# Mutational steps in a minibinder against an HTH MarR-type protein

The target was an HTH MarR-type domain-containing protein from Actinomycetes.

Target sequence: MLDAEGNSPGATEPRRPPVSREERMHTDRRNLPRLLSEAERWFDEALRAALEAAGAAPVSPTQIQLFAVLDEAGTTVSGLARRMGVTRQTAHQAVHGLVTAGLLAQVPDPASARQRLIRRTEEGRRAHRRAERILEGLEEELAARIGRAAADALRAALEAPWGPPPSARAPAVREDERTHAEGTAETEVEET

Starting minibinder: MSAYQKVLYYFLALAILRRRYRKAKRSGSPEDIAEARRAFENFKRAFKRAFGLELSDEDLEKPL

The two are predicted to dock like this:
């Protein structure tokens, strides 16, 4: 007789097929960060086999990262370095390689005469849009499996403005902490 | 890498391989052309595994 996991005695597992819960990445009890990680892995696993075969590819990880963080309107080299967490020199080298490959161009910044923007060329935009279409196809497959209404609701929730993340101390701790300046002294354990 | 970055890799790589092949053709070096074509054939197999799509010789030779 066990009730540890379910709360309801003896009803936790027998109601479902043994594997369906994990295979569908559909769980109603897991915390949200774990669910988001599992969802990302679903997309990632659709692509896993392909990366093994492309190991001799002519594109560096830094170049991929740089291309991925670029704005449609363009971004300065310093802005790219900041977004990537790398030195300006490292970002500049990746830009140079992608400009040589015909995927990026450097153009004058209309808002600043002293700066240049890095922007996708027409070939670069085509590569970006083709990548987006593949991911859109995976999202359509998800919608076919879970229903369009559920898929639309998920997208809307993720696109909603969540605001800045809270601190680890919870939203109201500062007010309580001031009120209970020595509250820790009252709640100290007596075993000392 | 994110799933977006993994997909993006393939289309950036395709554009670079196409450019290398056209450069090799302009050079006229049979060795350079053969090497560029071998790289594309290896990539074409990887692309098919990733997306279920066949790249063709036109995808290698088309002007961009």
């Amino acid at each position: 007789m066990l009730d540890a996991e379910g709360n309801s005695p003896g009803a936790t597992e027998p109601r479902r097929p043994p594997v369906s819960r994990e295979e569908r990445m559909h769980t109603d009890r897991r915390n949200l960060p774990r669910l988001l990680s599992e969802a990302e892995r679903w997309f990632d696993e659709a692509l896993r086999a392909a990366l093994e075969a492309a190991g001799a590819a002519p594109v560096s990880p830094t170049q991929i990262q740089l291309f991925a963080v670029l704005d449609e309107a363009g971004t300065t080299v310093s802005g790219l370095a900041r977004r990537m967490g790398v030195t300006r020199q490292t970002a500049h080298q990746a830009v140079h390689g992608l400009v040589t490959a015909g995927l990026l161009a450097q153009v004058p910044d209309p808002a600043s005469a002293r700066q240049r923007l890095i922007r996708r060329t027409e070939e670069g935009r085509r590569a970006h849009r083709r990548a987006e279409r593949i991911l859109e196809g995976l999202e359509e497959e998800l919608a076919a499996r879970i229903g369009r209404a559920a898929a639309d609701a998920l997208r809307a929730a993720l696109e909603a403005p969540w605001g800045p993340p809270p601190s680890a101390r919870a939203p109201a701790v500062r007010e309580d902490e001031r009120t209970h300046a020595e509250g820790t002294a009252e709640t100290e354990v007596e075993e000392t | 890498m994110s799933a977006y970055q993994k997909v993006l890799y393939y289309f950036l790589a395709l554009a670079i391989l196409r450019r290398r092949y056209r450069k090799a053709k302009r050079s006229g070096s049979p060795e350079d052309i053969a090497e560029a074509r071998r790289a594309f054939e290896n990539f074409k197999r990887a692309f098919k595994r990733a997306f279920g799509l066949e790249l063709s010789d036109e995808d290698l030779e088309k002007p961009l």

All structures, and all judgments of whether binding rose, fell or held, were computed rather than measured.

1. The first step made Y10→L/F51→H/L64→A in the binder. Y10, in helix 1, had packed and hydrogen-bonded against the target's A50 and L51; F51, in helix 2, had touched target I134, and the terminal L64 target E123. In silico, affinity was on par with the starting design, which remained the running best. L10 kept the packing without the hydrogen bonds, H51 still reached I134, and A64 made no steady contact, suggesting that the lost interactions were dispensable here.

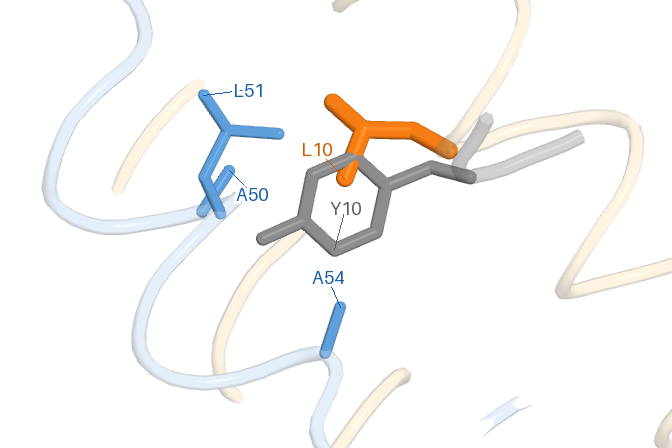
Y10→L beside target A50, L51 and A54, with the old side chain gray, the new one orange and target residues blue. Only one of the repeated predictions is pictured each time, with dashes for its possible hydrogen bonds; the discussion ignores those that don't recur across predictions.

2. In A15→P/L64→T, the helix 1 alanine had lain against the target's L103 and E123, and the leucine against E123. Per the model, binding moved upward, and this variant became the running best. Both replacements kept those partners, while binder Y9 gained target P58 and binder I16 gained target L103. Proline usually strains a helix, but here it may have reseated helix 1 favorably, although its effect was not separated from the threonine's.

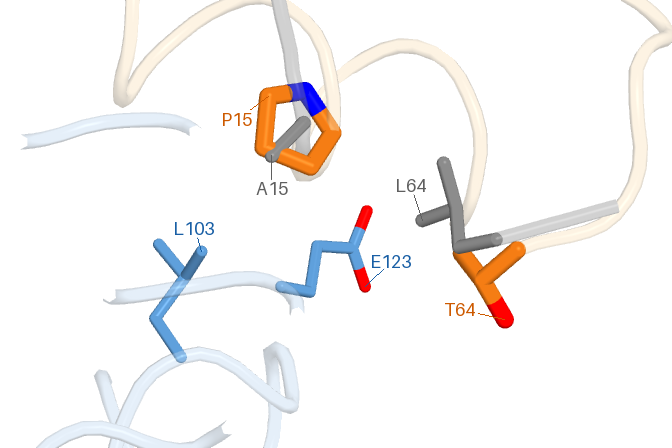
A15→P and L64→T with target L103 and E123.

3. Next came Y9→F/F11→V/A46→L. In helix 1, Y9 had touched the target's P58, V59 and I64, and F11 its A127, R130, A131 and I134; A46, in helix 2, had only grazed the target. This variant's predicted binding was weaker than that of the running best. F9 added contacts with L51 and A57, and L46 stayed peripheral, but V11 no longer reached I134. Valine may have been too short to cover that stretch of target helix.

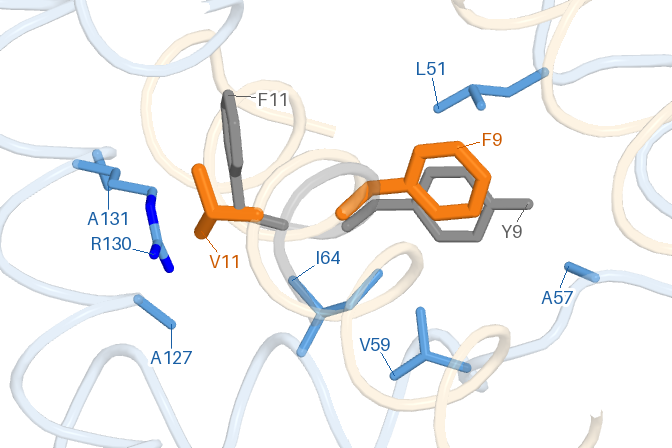
Y9→F and F11→V with target L51, A57, V59, I64, A127, R130 and A131.

4. The mutations R19→E/A50→V replaced a helix 1 arginine resting on the target's A101 and a helix 2 alanine with no steady contact. After this change, the binder showed a predicted loss in affinity. E19 touched target T100 instead, V50 met target A49 and A50, and binder A3 lost its contacts with target E40, F43 and D44. Charge reversal near the end of a target helix, or the added bulk at position 50, may have displaced the binder.

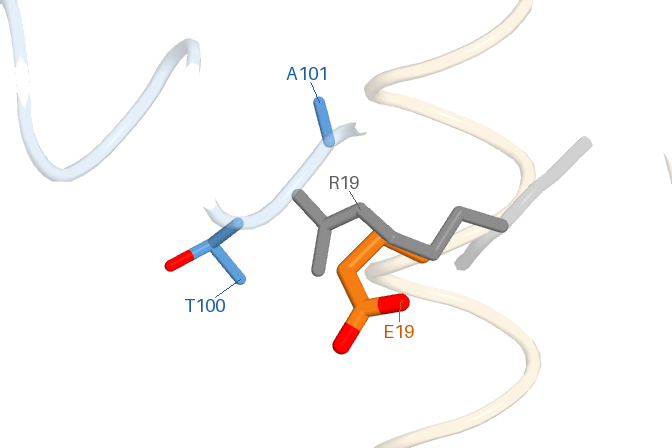
R19→E with target T100 and A101.

5. Both mutations in A13→M/R19→M lay in helix 1, where A13 had touched the target's P58 and R19 its A101. Computed binding went down sharply, and the variant could not be placed reliably on the target. With no contacts to inspect, the cause was uncertain: methionine might have crowded P58, or lacked the polar tip needed at position 19.

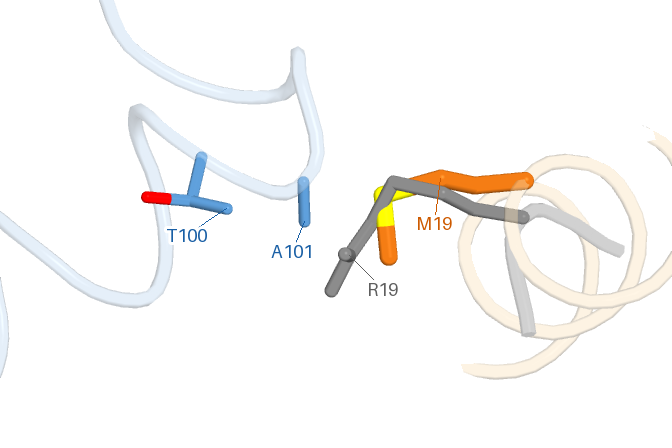
R19→M with target T100 and A101.

6. In A3→K/L53→E, the alanine near the start of helix 1 had packed against the target's F43 and D44 and hydrogen-bonded to E40 through its backbone; the loop leucine had no steady partner. In silico, affinity improved, and both mutations were carried forward. K3 formed salt bridges with E40 and D44, taking over D44 from binder K6, and also packed against L47. E53 paired with target R130. Matching charges at both sites plausibly explained the gain.

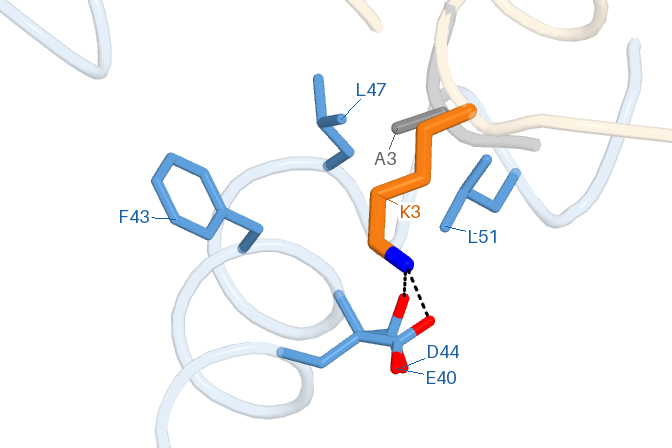
A3→K with target E40, F43, D44, L47 and L51.

7. The pair A50→M/E53→L changed the helix 2 alanine, now touching the target's own A50, and the loop glutamate paired with target R130. Per the model, binding moved steeply downward, and no dependable complex emerged. Methionine may have been too large for a close approach between helices, or leucine less suitable than an acid at position 53.

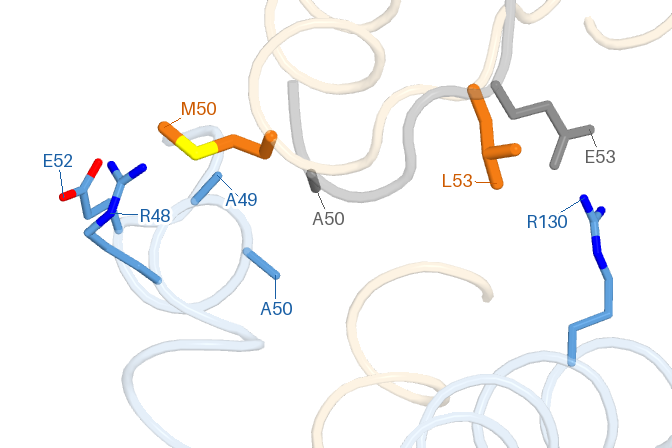
A50→M and E53→L, overlaid on the earlier design's pose, with target R48, A49, A50, E52 and R130.

8. The mutations R20→K/E53→D preserved both charges. R20, in helix 1, had touched the target's P58, and E53 had bridged to its R130. Predicted binding was on par with the running best, which was retained. Neither shorter side chain held a steady contact. The R130 salt bridge therefore seemed dispensable, pointing toward K3 in step 6 and M50 in step 7, though a negative charge at position 53 might still have mattered.

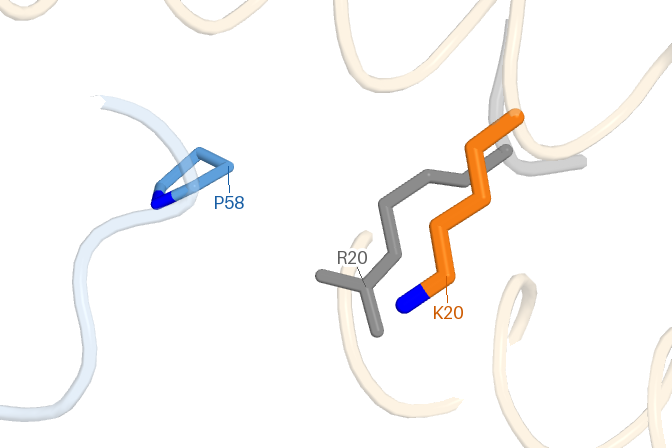
R20→K with target P58.

9. The neighbors changed in V7→A/L8→I lay on the binding face of helix 1. V7 had packed against the target's L47, A131 and I134, and L8 against its F67, A68 and A131. After these mutations, the binder showed a large predicted loss in affinity and had no trustworthy placement. Alanine may have left a hydrophobic cavity, and β-branched isoleucine may have fitted poorly where leucine had sat.

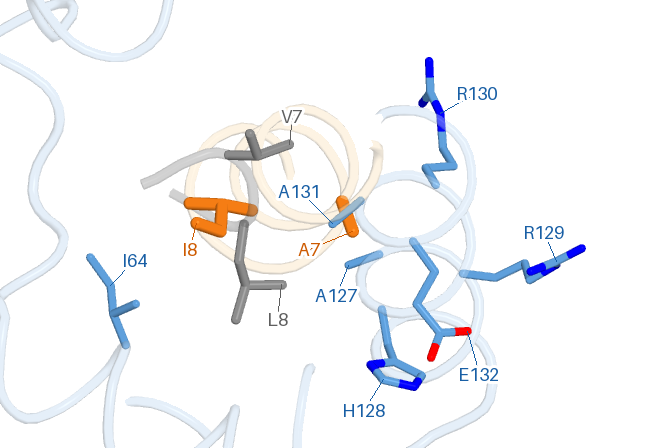
V7→A and L8→I, overlaid on the earlier design's pose, with target I64, A127, H128, R129, R130, A131 and E132.

10. In K3→A/F11→Q, the lysine had bridged to the target's E40 and D44, and the phenylalanine had spanned its helix from A127 to I134. Computed binding went down. A3 lost the salt bridges and the contact with L47, although binder K6 recovered D44. Q11 hydrogen-bonded to R130 but, like valine earlier, missed I134. These new polar contacts apparently could not make up for the combined losses.

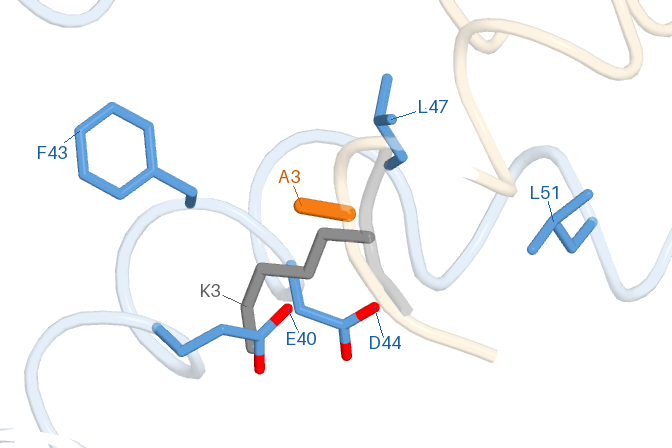
K3→A with target E40, F43, D44, L47 and L51.

11. Before R19→K/F51→L, the arginine had packed against the target's A101 and hydrogen-bonded to its backbone, while the phenylalanine had touched target A50 and I134. In silico, affinity declined greatly relative to the running best. K19 kept the packing without the hydrogen bond, L51 kept only I134, and binder Y9 lost hydrogen bonds to the backbone of target G55 and A57. Positive charge alone may not have sufficed at position 19, or position 51 may have needed a flat ring, which histidine had preserved in step 1.

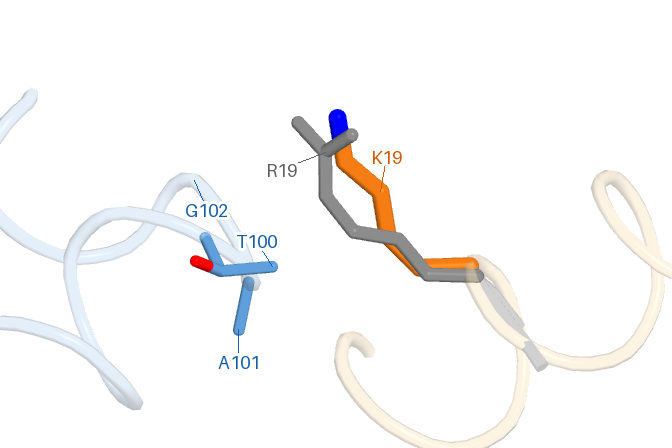
R19→K with target T100, A101 and G102.

12. The next variant carried R18→N/R20→W/A46→K. In helix 1, R18 had formed a salt bridge with the target's E123 and R20 had touched its P58; A46, in helix 2, had just brushed target A54. Per the model, binding moved far downward, leaving no credible docked structure. Asparagine could not have kept the charge pairing, and tryptophan or lysine may have crowded the interface edge, but these explanations could not be told apart.

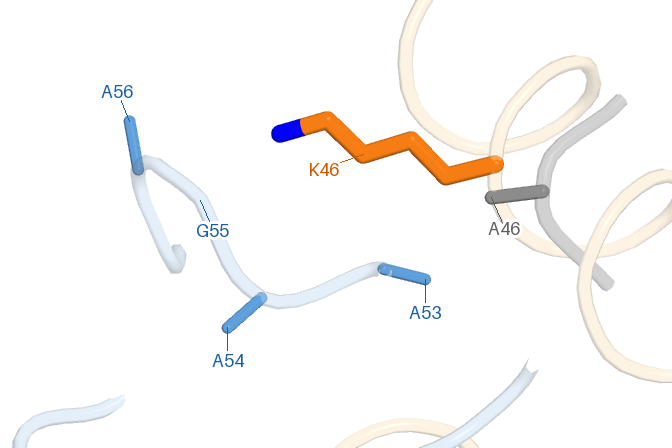
A46→K with target A53, A54, G55 and A56.

13. The mutations K6→A/L12→V shortened two helix 1 side chains. K6 had touched the target's L51, and L12 its V59, I64, F67 and L103. This variant's predicted binding was on par with the running best, and it was not carried forward. A6 still met L51, and V12 lost only V59. A smaller hydrophobic residue seemed adequate here, and K6 may have been expendable once K3 held target D44.

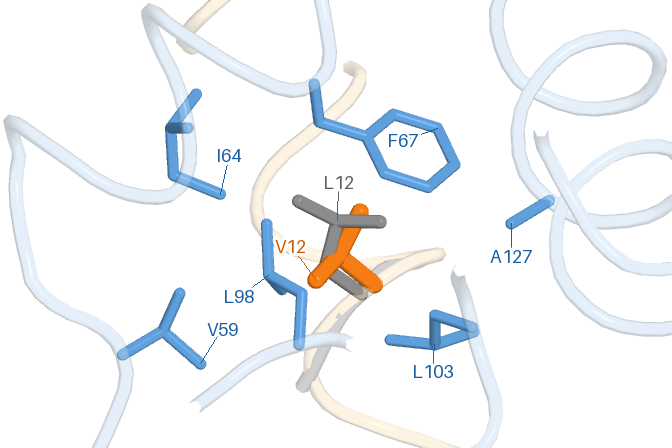
L12→V with target V59, I64, F67, L98, L103 and A127.

14. In Q5→E/K23→R/K62→R, the helix 1 glutamine had packed against the target's I64 and A68; neither K23, later in that helix, nor K62, in the tail, had a steady contact. After these mutations, the binder showed a predicted gain in affinity and became the running best. E5 additionally touched target Q65, binder K6 gained target A54, and binder A13 gained target P58. The arginines stayed clear of the target. Closer seating of helix 1 was plausible, but the contacts did not identify the responsible mutation.

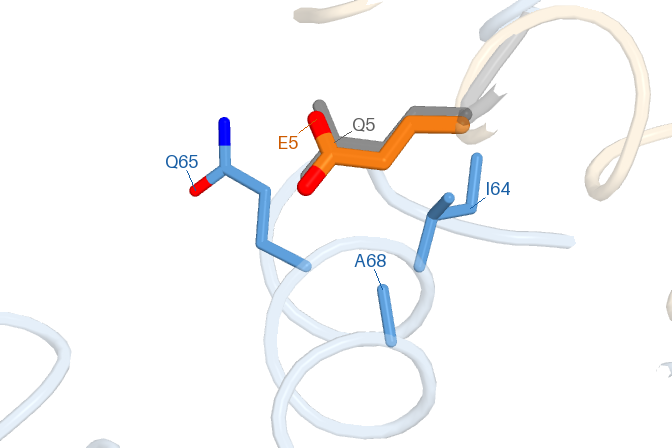
Q5→E with target I64, Q65 and A68.

15. The variant M1→D/L12→V/I16→L altered three hydrophobic residues. The N-terminal M1 had touched the target's P61, I64 and Q65; in helix 1, L12 had touched its I64, F67 and L103, and I16 its P58, V59, A101 and L103. Computed binding went down sharply, with no reliable arrangement of the complex. Since V12 had been tolerated in step 13, the likelier causes were the charge at position 1, the altered shape at position 16, or their combination with the smaller valine.

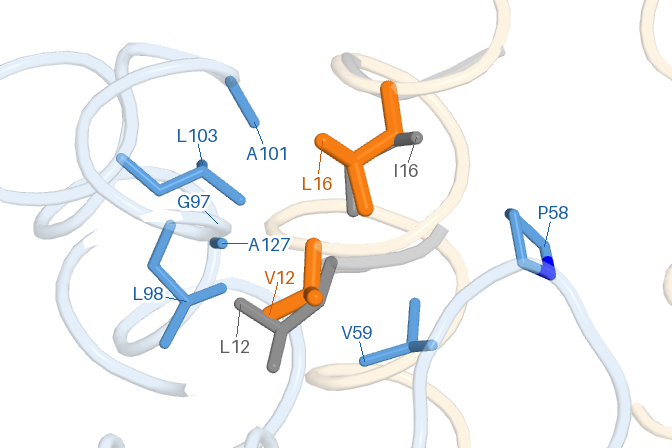
L12→V and I16→L, overlaid on the earlier design's pose, with target P58, V59, G97, L98, A101, L103 and A127.

The best design overall came from step 14 and carried A3→K/Q5→E/A15→P/K23→R/L53→E/K62→R/L64→T. It was predicted to bind far better than the starting design, with a confidently modelled interface.

Final minibinder: MSKYEKVLYYFLALPILRRRYRRAKRSGSPEDIAEARRAFENFKRAFKRAFGEELSDEDLERPT

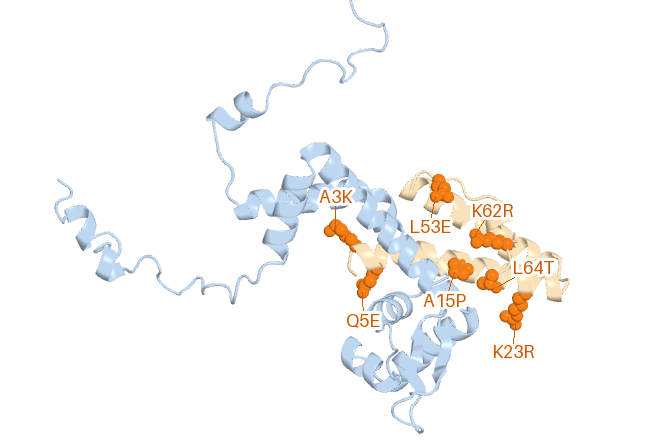
The whole final complex, with the target pale blue, the binder pale orange and side chains that differ from the start as orange spheres.

Although no mutation was tested alone, the predictions favored a hydrophobic face on helix 1: binder V7 and L8 against target L47, F67, A68 and A131, a large aromatic at position 11 reaching target I134, and leucine or valine at 12 with isoleucine at 16 against target L103. Binder M1, Y4 and Y9 extended this face, and P15 belonged to an improved variant. Around it, the predictions favored lysine at 3 for target E40 and D44, arginine at 18 for target E123, and arginine at 19 for the backbone of target A101. In helix 2, they favored alanine at 50 and a ring at 51.

Binder positions 6, 10 and 64 tolerated smaller residues, and position 20 tolerated lysine. The changes to avoid, each seen only in combinations with weaker predicted binding, were shrinking positions 7 or 11, exchanging leucine and isoleucine at 8 or 16, replacing R18 or R19, putting an acid at 1, and adding bulk at 13, 46 or 50.